Changes to a nanobody against the YprB ribonuclease H-like domain

The target is the YprB ribonuclease H-like domain-containing protein from the Parcubacteria group, and the binder is a nanobody; each chain is numbered sequentially from its first residue.

Target sequence: MMSDMDKVVFDIETKNWFDEVGGREHLDRLDVSVVGVYSYADDAYRAYDETEFGELGKALQRANPLIGFYSKQFDVPVLAKYFNFSLAAVPHFDILEEVQKVLGRRVGLGVLAEANLGEGKFGKGADAVDMYRRGDMDALKRYCLQDVKVTKELFDAIRRDGYLWVPRRGMPQMEKAEIRYEELEEKQNALL

Starting nanobody, the first baseline: QVQLVESGGGLVQPGGSLRLSCAASGSLLSIYTVGWYRQAPGKQRELVAHISSDGYTYYADSVKGRFTISRDNAKNTVYLQMNSLKPEDTAVYYCNEGEGGNPKEILMRFDGYGSWGQGTQVTVSS

Computed backbone of the complex, before any changes:
């Protein structure tokens, strides 16, 4: 039943850097340290460490869609090895992909957050790999969930307004990236 | 965009030392991670060491215990102290914004990704 599905926002952090695995083309060699999640059905945030990935898998399988930022090209391929189901086969909504389809360029999460939510840039110098390596799991989880919160709020803005504001590079002018999200219940009802 | 310029290379005998400098054209604090890389002829560029803005350091196994990366924010410079040099350390050495740091942010830095400089040659030969 469509009423049993969830919308889920997620973001991952890694244990290692690309420099340690032979470069950015080797996503499969990155290891996940934590996964942050927001569940619309539960109206709740949760960070999962590796010991909890069994429970995470259940939450992700309920997702229709699984919402992220650059997630189809980064989070999904990095996280996929941890599950016995196809994470890529879950329906996805990737906010950066949608912006790029409209504008032909990539824009950072922090830039979109400032332009659309009035949120300042994240802490300068923060590095999730460094947090993991020094064992500061509380800081790591908070850092991860902040990006989940921003991603969730950008998705809410897309659902509400049908666009995001995007600053033009090197210019004071803003432009709209018009982005449509169609609710799954609406799609299924329209088929008949 | 902050530019990074390498210097300090040279010819040195095995067992010798060199100190490389990576000078930033603007505030070094605006760069989260600075990495030293090297490339020998016919080989891929490889990470040697990096230092994050909060002082975390990482070293390739081949240089651990011999090389030390450090950061002087007052001089806007990152250093690589290279001791006990070996012939296999012979390469052109580059500094750049590292691929150390949050990997997703690295992939999304098309506009802020630094270009490679000319490098500085290190030759270890008897």
């Amino acid at each position: 039943m469509m009423s049993d599905m969830d919308k889920v926002v997620f973001d991952i952090e890694t244990k290692n850097w690309f420099d340690e695995v032979g470069g950015r083309e080797h996503l499969d060699r990155l290891d996940v340290s934590v996964v942050g999640v927001y569940s619309y059905a539960d109206d709740a945030y949760r960070a999962y460490d590796e010991t909890e990935f069994g429970e995470l898998g259940k939450a992700l399988q309920r997702a229709n869609p699984l919402i992220g930022f650059y997630s189809k090209q980064f989070d999904v391929p990095v996280l996929a090895k941890y599950f016995n189901f196809s994470l890529a086969a879950v329906p996805h909504f990737d906010i950066l992909e949608e912006v790029q389809k409209v504008l032909g360029r990539r824009v950072g999460l922090g830039v979109l957050a400032e332009a659309n939510l009035g949120e300042g840039k994240f802490g300068k110098g923060a590095d999730a790999v460094d947090m993991y390596r020094r064992g500061d799991m509380d800081a790591l989880k908070r850092y991860c969930l902040q990006d989940v919160k921003v991603t969730k709020e950008l998705f809410d803005a897309i659902r509400r307004d049908g666009y995001l504001w995007v600053p033009r590079r090197g210019m004071p002018q803003m432009e709209k990236a018009e982005i449509r999200y169609e609710e799954l219940e609406e799609k299924q009802n329209a088929l008949l | 965009q902050v530019q990074l310029v390498e210097s300090g290379g040279g010819l040195v005998q095995p067992g010798g030392s060199l100190r490389l400098s990576c000078a930033a054209s603007g505030s070094l604090l605006s760069i989260y991670t600075v990495g030293w890389y090297r490339q020998a002829p016919g080989k891929q560029r490889e990470l040697v060491a990096h230092i994050s803005s909060d002082g975390y350091t990482y070293y390739a196994d081949s240089v651990k215990g011999r090389f030390t990366i450090s950061r002087d924010n007052a001089k806007n410079t990152v250093y690589l102290q290279m001791n006990s040099l070996k012939p296999e350390d012979t390469a052109v050495y580059y500094c750049n914004e590292g691929e150390g740091g949050n990997p997703k942010e690295i992939l999304m830095r098309f506009d802020g990704y630094g270009s490679w400089g000319q490098g500085t040659q290190v030759t270890v030969s008897s």

All structures and binding effects described here come from a structure prediction model's scoring of the interface; none were measured.

The first mutant carries Y58H, in CDR2. Its predicted affinity is about the same as the baseline's, so the baseline stays. Y58 lies against the target's W17, while H58 makes no lasting contact there. The smaller ring probably reaches less far, but this contact seems to matter little in this pose.

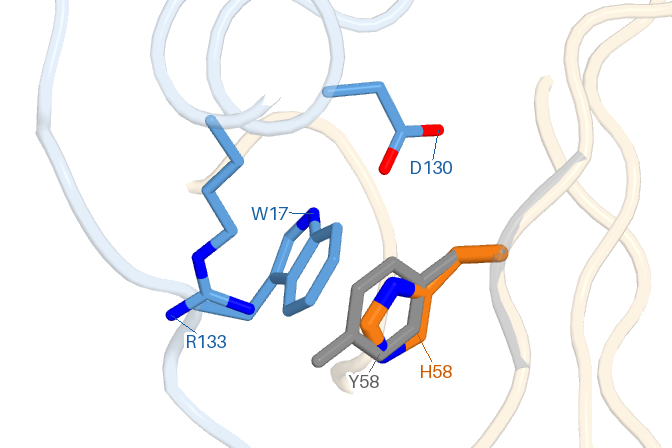
Close-up of Y58H with the old side chain in gray, the new one in orange and target residues W17, D130 and R133 in blue; the old binder is laid onto the new pose. Only one of the repeated predictions is pictured each time, with dashes for its possible hydrogen bonds; the discussion ignores those that don't recur across predictions.

M108L is a swap in CDR3. Predicted binding is essentially unchanged, and the baseline is kept. M108 rests against the target's F69, Y70 and L96; L108 keeps Y70 and L96 but gives up F69. Both side chains are greasy and similar in size, which likely explains the tie.

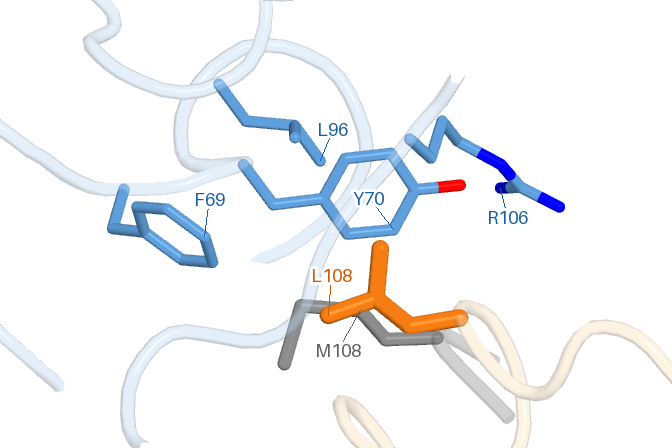
Close-up of M108L with target residues F69, Y70, L96 and R106.

N102S also sits in CDR3. This mutant is expected to bind about as well as the baseline, which remains in place. N102 only grazes the target's E13, D127 and Y143, and S102 has equally light contacts with W17, D127, A128 and V129. The pose shifts: the binder's Y37 and E99 lose hydrogen bonds to D19, while T33 gains one to the backbone of G125. These changes may offset each other.

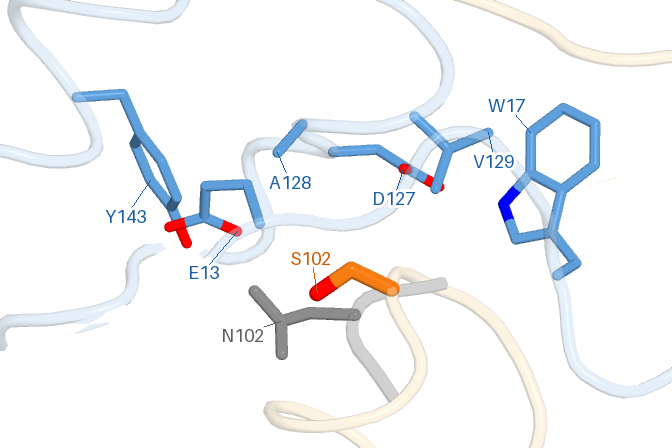
Close-up of N102S with target residues E13, W17, D127, A128, V129 and Y143.

The next mutant joins S52R in CDR2 to G101S in CDR3. Predicted affinity is level with the baseline, so neither swap is carried forward. S52 hydrogen-bonds to the target's D130; R52 instead forms a salt bridge with D127, as its positive charge allows. S101 adds hydrogen bonds to W17 and D127, where G101 has only slight contact. But the pose moves, and Y37 and E99 lose their hydrogen bonds to D19, which perhaps cancels the gains.

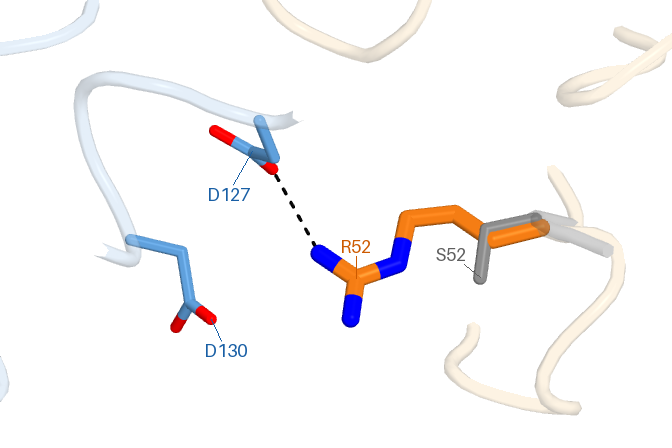
Close-up of S52R with target residues D127 and D130, the old binder laid onto the new pose.

Y56T+L107E changes CDR2 and CDR3 together. The pair is predicted to diminish binding, and the baseline stands. Y56 has only a light touch on D130, but L107 sits among the target's F18, R24, Y70 and F74. The model does not place the mutant reliably, so its new contacts can't be read. A likely reason is that a charged glutamate suits this largely greasy pocket poorly, though the two swaps are not separated.

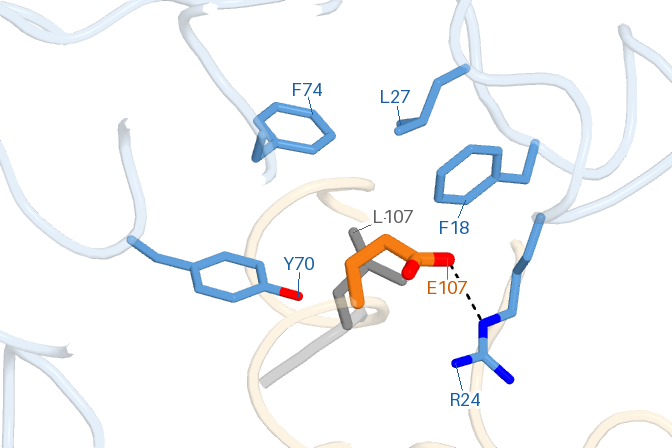
Close-up of L107E with target residues F18, R24, L27, Y70 and F74.

N102F+L107H puts two changes in CDR3. This mutant is expected to be a weaker binder, and the baseline is unchanged. N102 makes only glancing contacts, whereas L107 fills the same pocket around F18, Y70 and F74. The placement is again too uncertain to compare contacts. Histidine is more polar than leucine, which may cost something here, but N102F could share the blame.

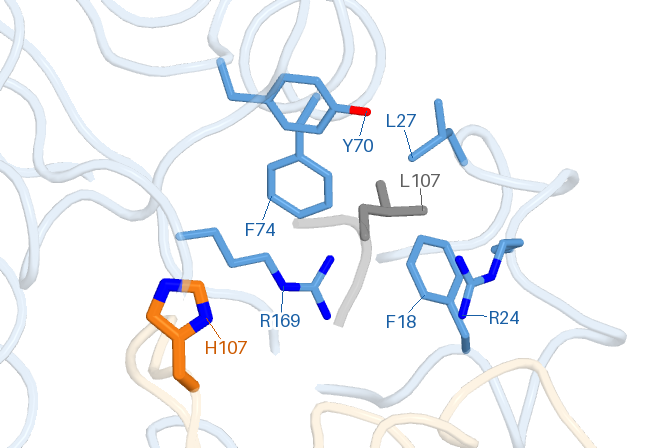
Close-up of L107H with target residues F18, R24, L27, Y70, F74 and R169, the mutant laid onto the earlier pose.

G100L+L107P is another CDR3 pair. Predicted binding is weaker, so the baseline holds. G100 uses its backbone to hydrogen-bond to D19, and L107 is the residue buried against F18, R24, Y70 and F74. With no trustworthy pose for the mutant, the cause stays open; proline is smaller than leucine and may fill the pocket less well.

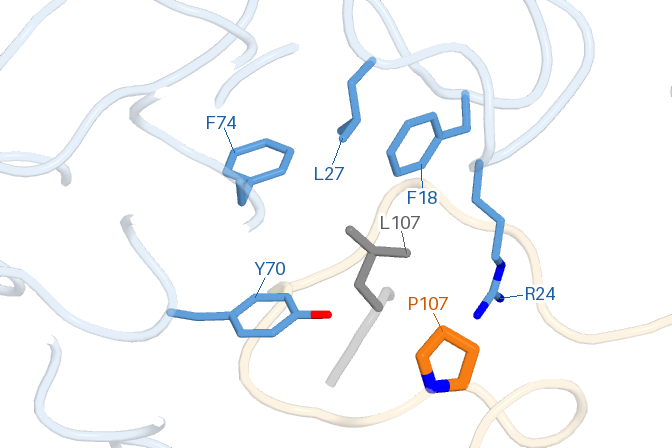
Close-up of L107P with target residues F18, R24, L27, Y70 and F74, the mutant laid onto the earlier pose.

S52K+K104Y pairs a CDR2 swap with one in CDR3. Its predicted affinity is lower, and the baseline stays. K104 forms salt bridges with the target's D11 and D75, hydrogen-bonds to the backbone of F69 and lies along Y70 and F74. Tyrosine has no positive charge to offer those two acids, which plausibly accounts for the drop. The mutant's own contacts are not reliably modelled, and S52K was not tested apart.

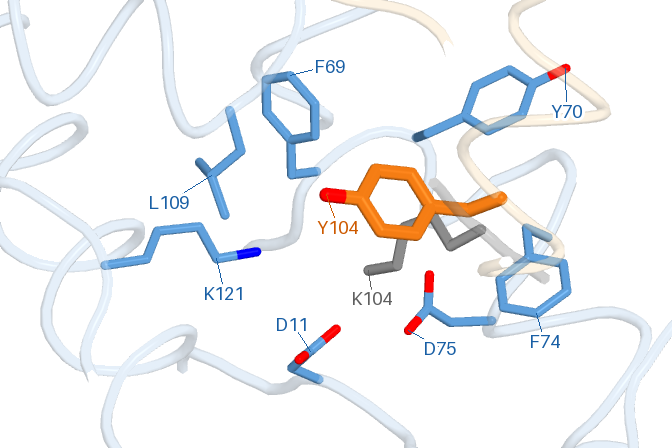
Close-up of K104Y with target residues D11, F69, Y70, F74, D75, L109 and K121.

Y32M+E99N alters CDR1 and CDR3. The mutant is predicted to bind about equally well, and the baseline is retained. Y32 hydrogen-bonds to the backbone of G125. E99 has a salt bridge with R24, but its negative charge also lies close to that of D19. The neutral asparagine would give up both the attraction and the repulsion, which may roughly balance; the mutant's pose is too uncertain to check.

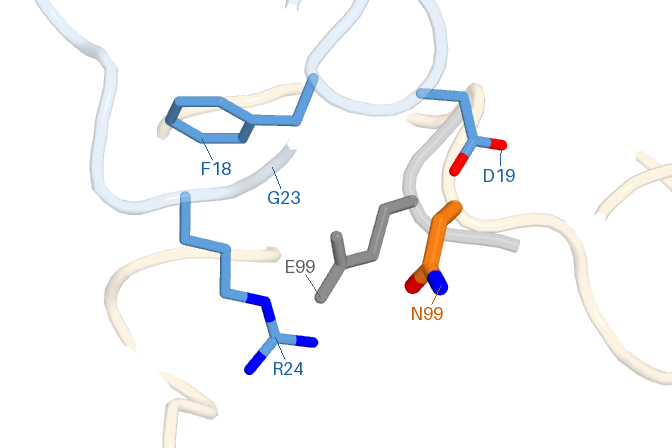
Close-up of E99N with target residues F18, D19, G23 and R24.

Y58H+G101M brings back the histidine in CDR2 and adds a methionine in CDR3. This mutant is expected to be a far stronger binder and becomes the new baseline. H58 now lies against W17, as Y58 did, and M101 covers D127, where glycine has no side chain to offer. The pose shifts too: E97 gains a salt bridge with R169, while Y37 and L47 leave D19. Y58H alone made no difference, so the gain likely needs G101M, on its own or in combination.

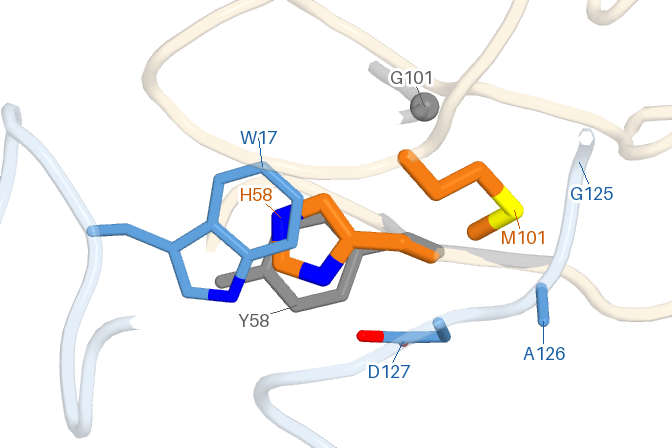
Close-up of Y58H+G101M with target residues W17, G125, A126 and D127, the old binder laid onto the new pose.

F110L, in CDR3, is tried on this new baseline. It is predicted to diminish binding, and the baseline stays as it is. F110 stacks against the target's R24; L110 turns to F18 instead. The binder's D111 picks up a salt bridge with R24, yet that doesn't rescue the mutant. An aromatic ring probably suits the positively charged R24 better than leucine does.

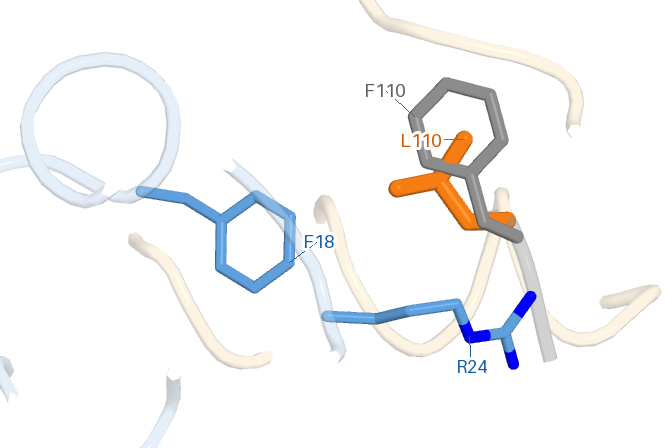
Close-up of F110L with target residues F18 and R24.

N102S returns, now alongside H58 and M101. Predicted affinity is higher this time, and the swap is carried into the baseline. Serine itself does little, trading faint contacts with E13 and Y143 for one with W17. Elsewhere, H58 gains a hydrogen bond to W17, E99 reaches F122 and D54 reaches G125, while P103 leaves L30. The direct contacts don't explain the gain; the same swap was neutral in the starting pose, so its effect appears to depend on context.

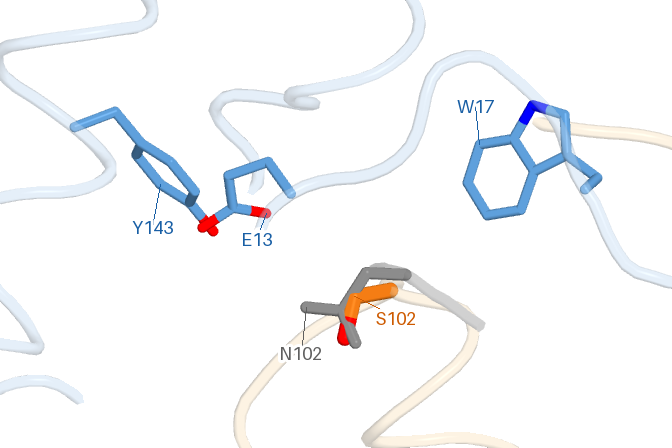
Close-up of N102S with target residues E13, W17 and Y143.

D54K+E99F changes one acid in CDR2 and one in CDR3. Predicted binding is far weaker, so the baseline is kept. D54 hydrogen-bonds to the backbone of G125; K54 only brushes K124, another positive charge. The side chain of E99 hydrogen-bonds to the backbone of L109, G110 and V111, and F99 keeps only its contact with G110. Phenylalanine can't replace those hydrogen bonds, a likely part of the loss, though the swaps aren't separated.

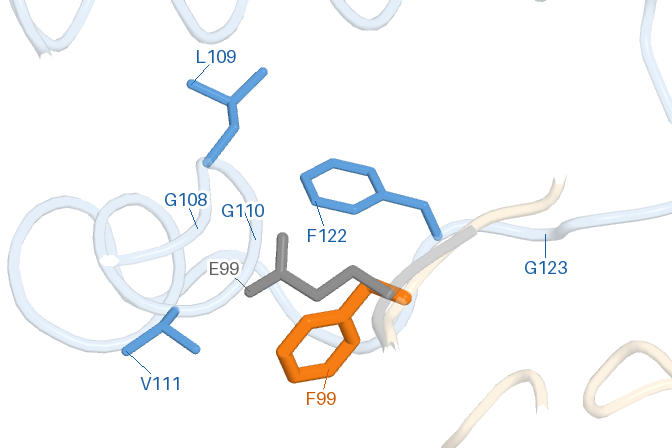
Close-up of E99F with target residues G108, L109, G110, V111, F122 and G123.

I31Y+S52Y adds a tyrosine to both CDR1 and CDR2. The mutant is expected to be a much weaker binder, and the baseline stands. Y31 has the same faint contacts with F122 and G123 as I31, and Y52 even gains one with G125. However, H58 loses its hydrogen bonds to W17 and D19, and M101 lets go of W17. The added bulk may disturb its neighbors, but which tyrosine does so is unclear.

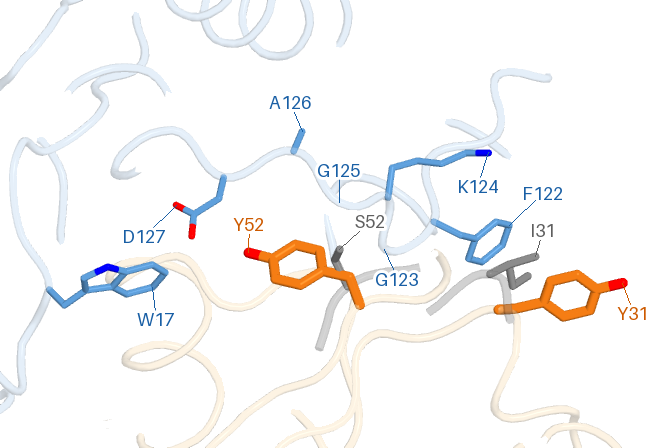
Close-up of I31Y+S52Y with target residues W17, F122, G123, K124, G125, A126 and D127.

L107F+Y113R makes two CDR3 swaps. It is predicted to weaken binding greatly, and the baseline remains. F107 keeps every contact of L107, with F18, R24, L27, Y70 and F74. Y113 lies against R106, V107 and G108, and R113 has no steady contact at all. Repulsion between R113 and the target's R106 is a plausible reason, but L107F can't be cleared by this pair.

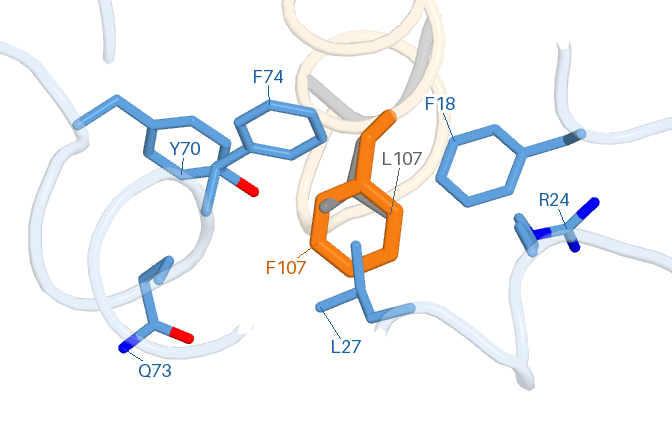
Close-up of L107F with target residues F18, R24, L27, Y70, Q73 and F74.

E105Y+F110Y gives CDR3 two tyrosines. Predicted binding is stronger, and both swaps join the baseline. E105 has no steady partner, whereas Y105 covers G108 and hydrogen-bonds to the backbone of L109. Y110 keeps the ring against R24. V2 and Y32 also reach R169, while H58 loses its hydrogen bond to W17. The new contacts at position 105 probably help, though the pair shares the credit.

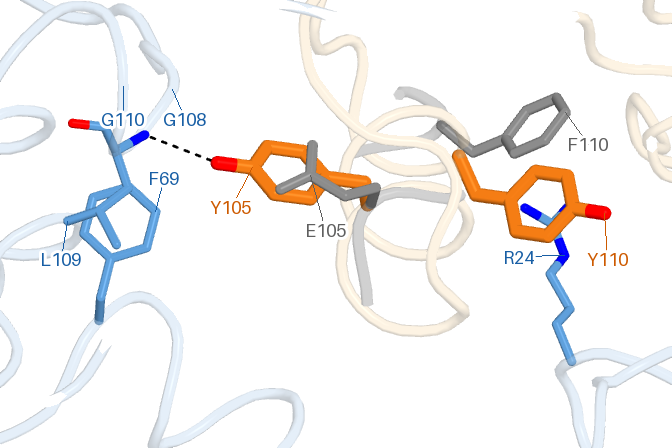
Close-up of E105Y+F110Y with target residues R24, F69, G108, L109 and G110.

S53A+Y105A trims one side chain in CDR2 and one in CDR3. This mutant's predicted affinity is far lower, and the baseline holds. The side chain of S53 hydrogen-bonds to the backbone of G123 and K124, which alanine cannot do. A105 also loses the contacts with G108 and L109, keeping just a slight one with Y143. The pose shifts, and V2 and Y32 come off R169. Losing polar and aromatic groups together likely hurts, in unknown shares.

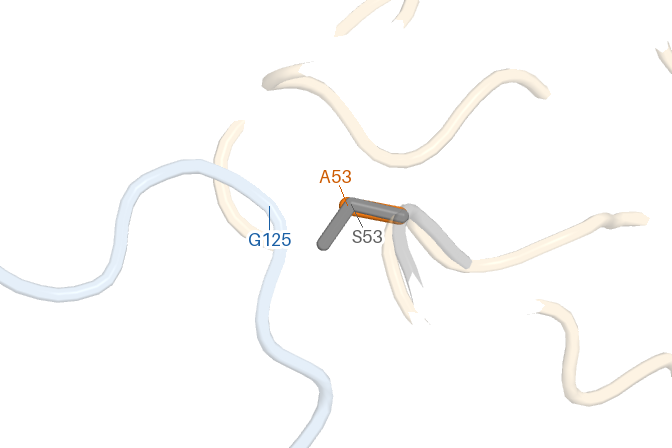
Close-up of S53A with target residue G125, the old binder laid onto the new pose.

I31K+Y110I affects CDR1 and CDR3. The pair is predicted to bind more weakly, so the baseline is not replaced. K31 keeps the backbone-to-backbone hydrogen bond with G123, and I110 still touches R24, but without an aromatic ring. Y105 loses its contacts with G108 and L109, and Y32 leaves R169. The missing ring may contribute, although I31K could as well.

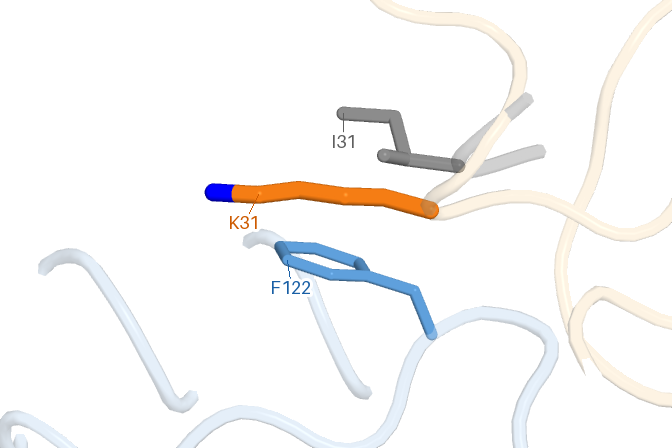
Close-up of I31K with target residue F122.

The best design overall is therefore the mutant that added E105Y+F110Y. It carries Y58H, G101M, N102S, E105Y and F110Y, and its predicted affinity is far higher than the starting nanobody's.

Final nanobody: QVQLVESGGGLVQPGGSLRLSCAASGSLLSIYTVGWYRQAPGKQRELVAHISSDGYTHYADSVKGRFTISRDNAKNTVYLQMNSLKPEDTAVYYCNEGEGMSPKYILMRYDGYGSWGQGTQVTVSS

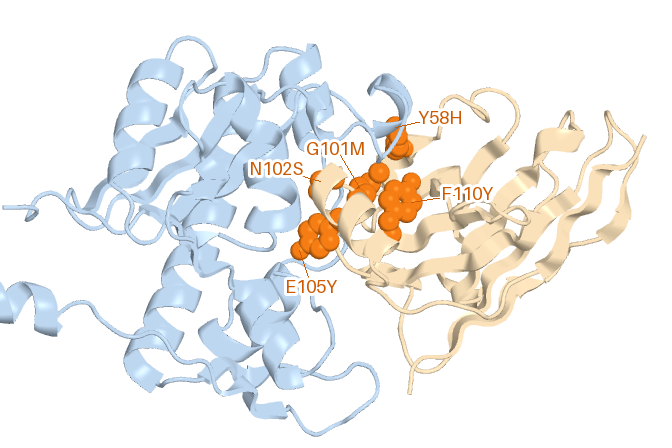
The whole final complex, with the target in pale blue, the binder in pale orange and the side chains that differ from the start as orange spheres.

What this target wants, according to the predictions, is mostly a well-fitted CDR3. The pocket formed by F18, L27, Y70 and F74 favors a leucine at position 107: glutamate, histidine, proline and phenylalanine all appear in weaker mutants, though always with a second swap. Position 108 accepts methionine or leucine. At position 104, a lysine meets the acids D11 and D75, and losing that charge is probably costly.

Near R24, position 110 favors an aromatic ring. Leucine alone weakens predicted binding, and isoleucine does so in a pair. Y113 sits by R106, where adding another positive charge looks unwise. Tyrosine at 105 appears useful beside G108 and L109, and in the final pose E99 hydrogen-bonds to the backbone of G110 and V111, which a greasy side chain can't do.

In CDR2, the predictions favor small or acidic polar residues that hydrogen-bond to the backbone of the G123 to G125 loop, as S53 and D54 do. Position 52 is best left small: arginine was neutral in a pair, while lysine and tyrosine came with losses. H58 serves W17 and D19, and methionine at 101 probably helps, but only together with H58 has it been seen to do so. Serine at 102 pays off only in that later setting, a reminder to retest neutral swaps when the pose changes.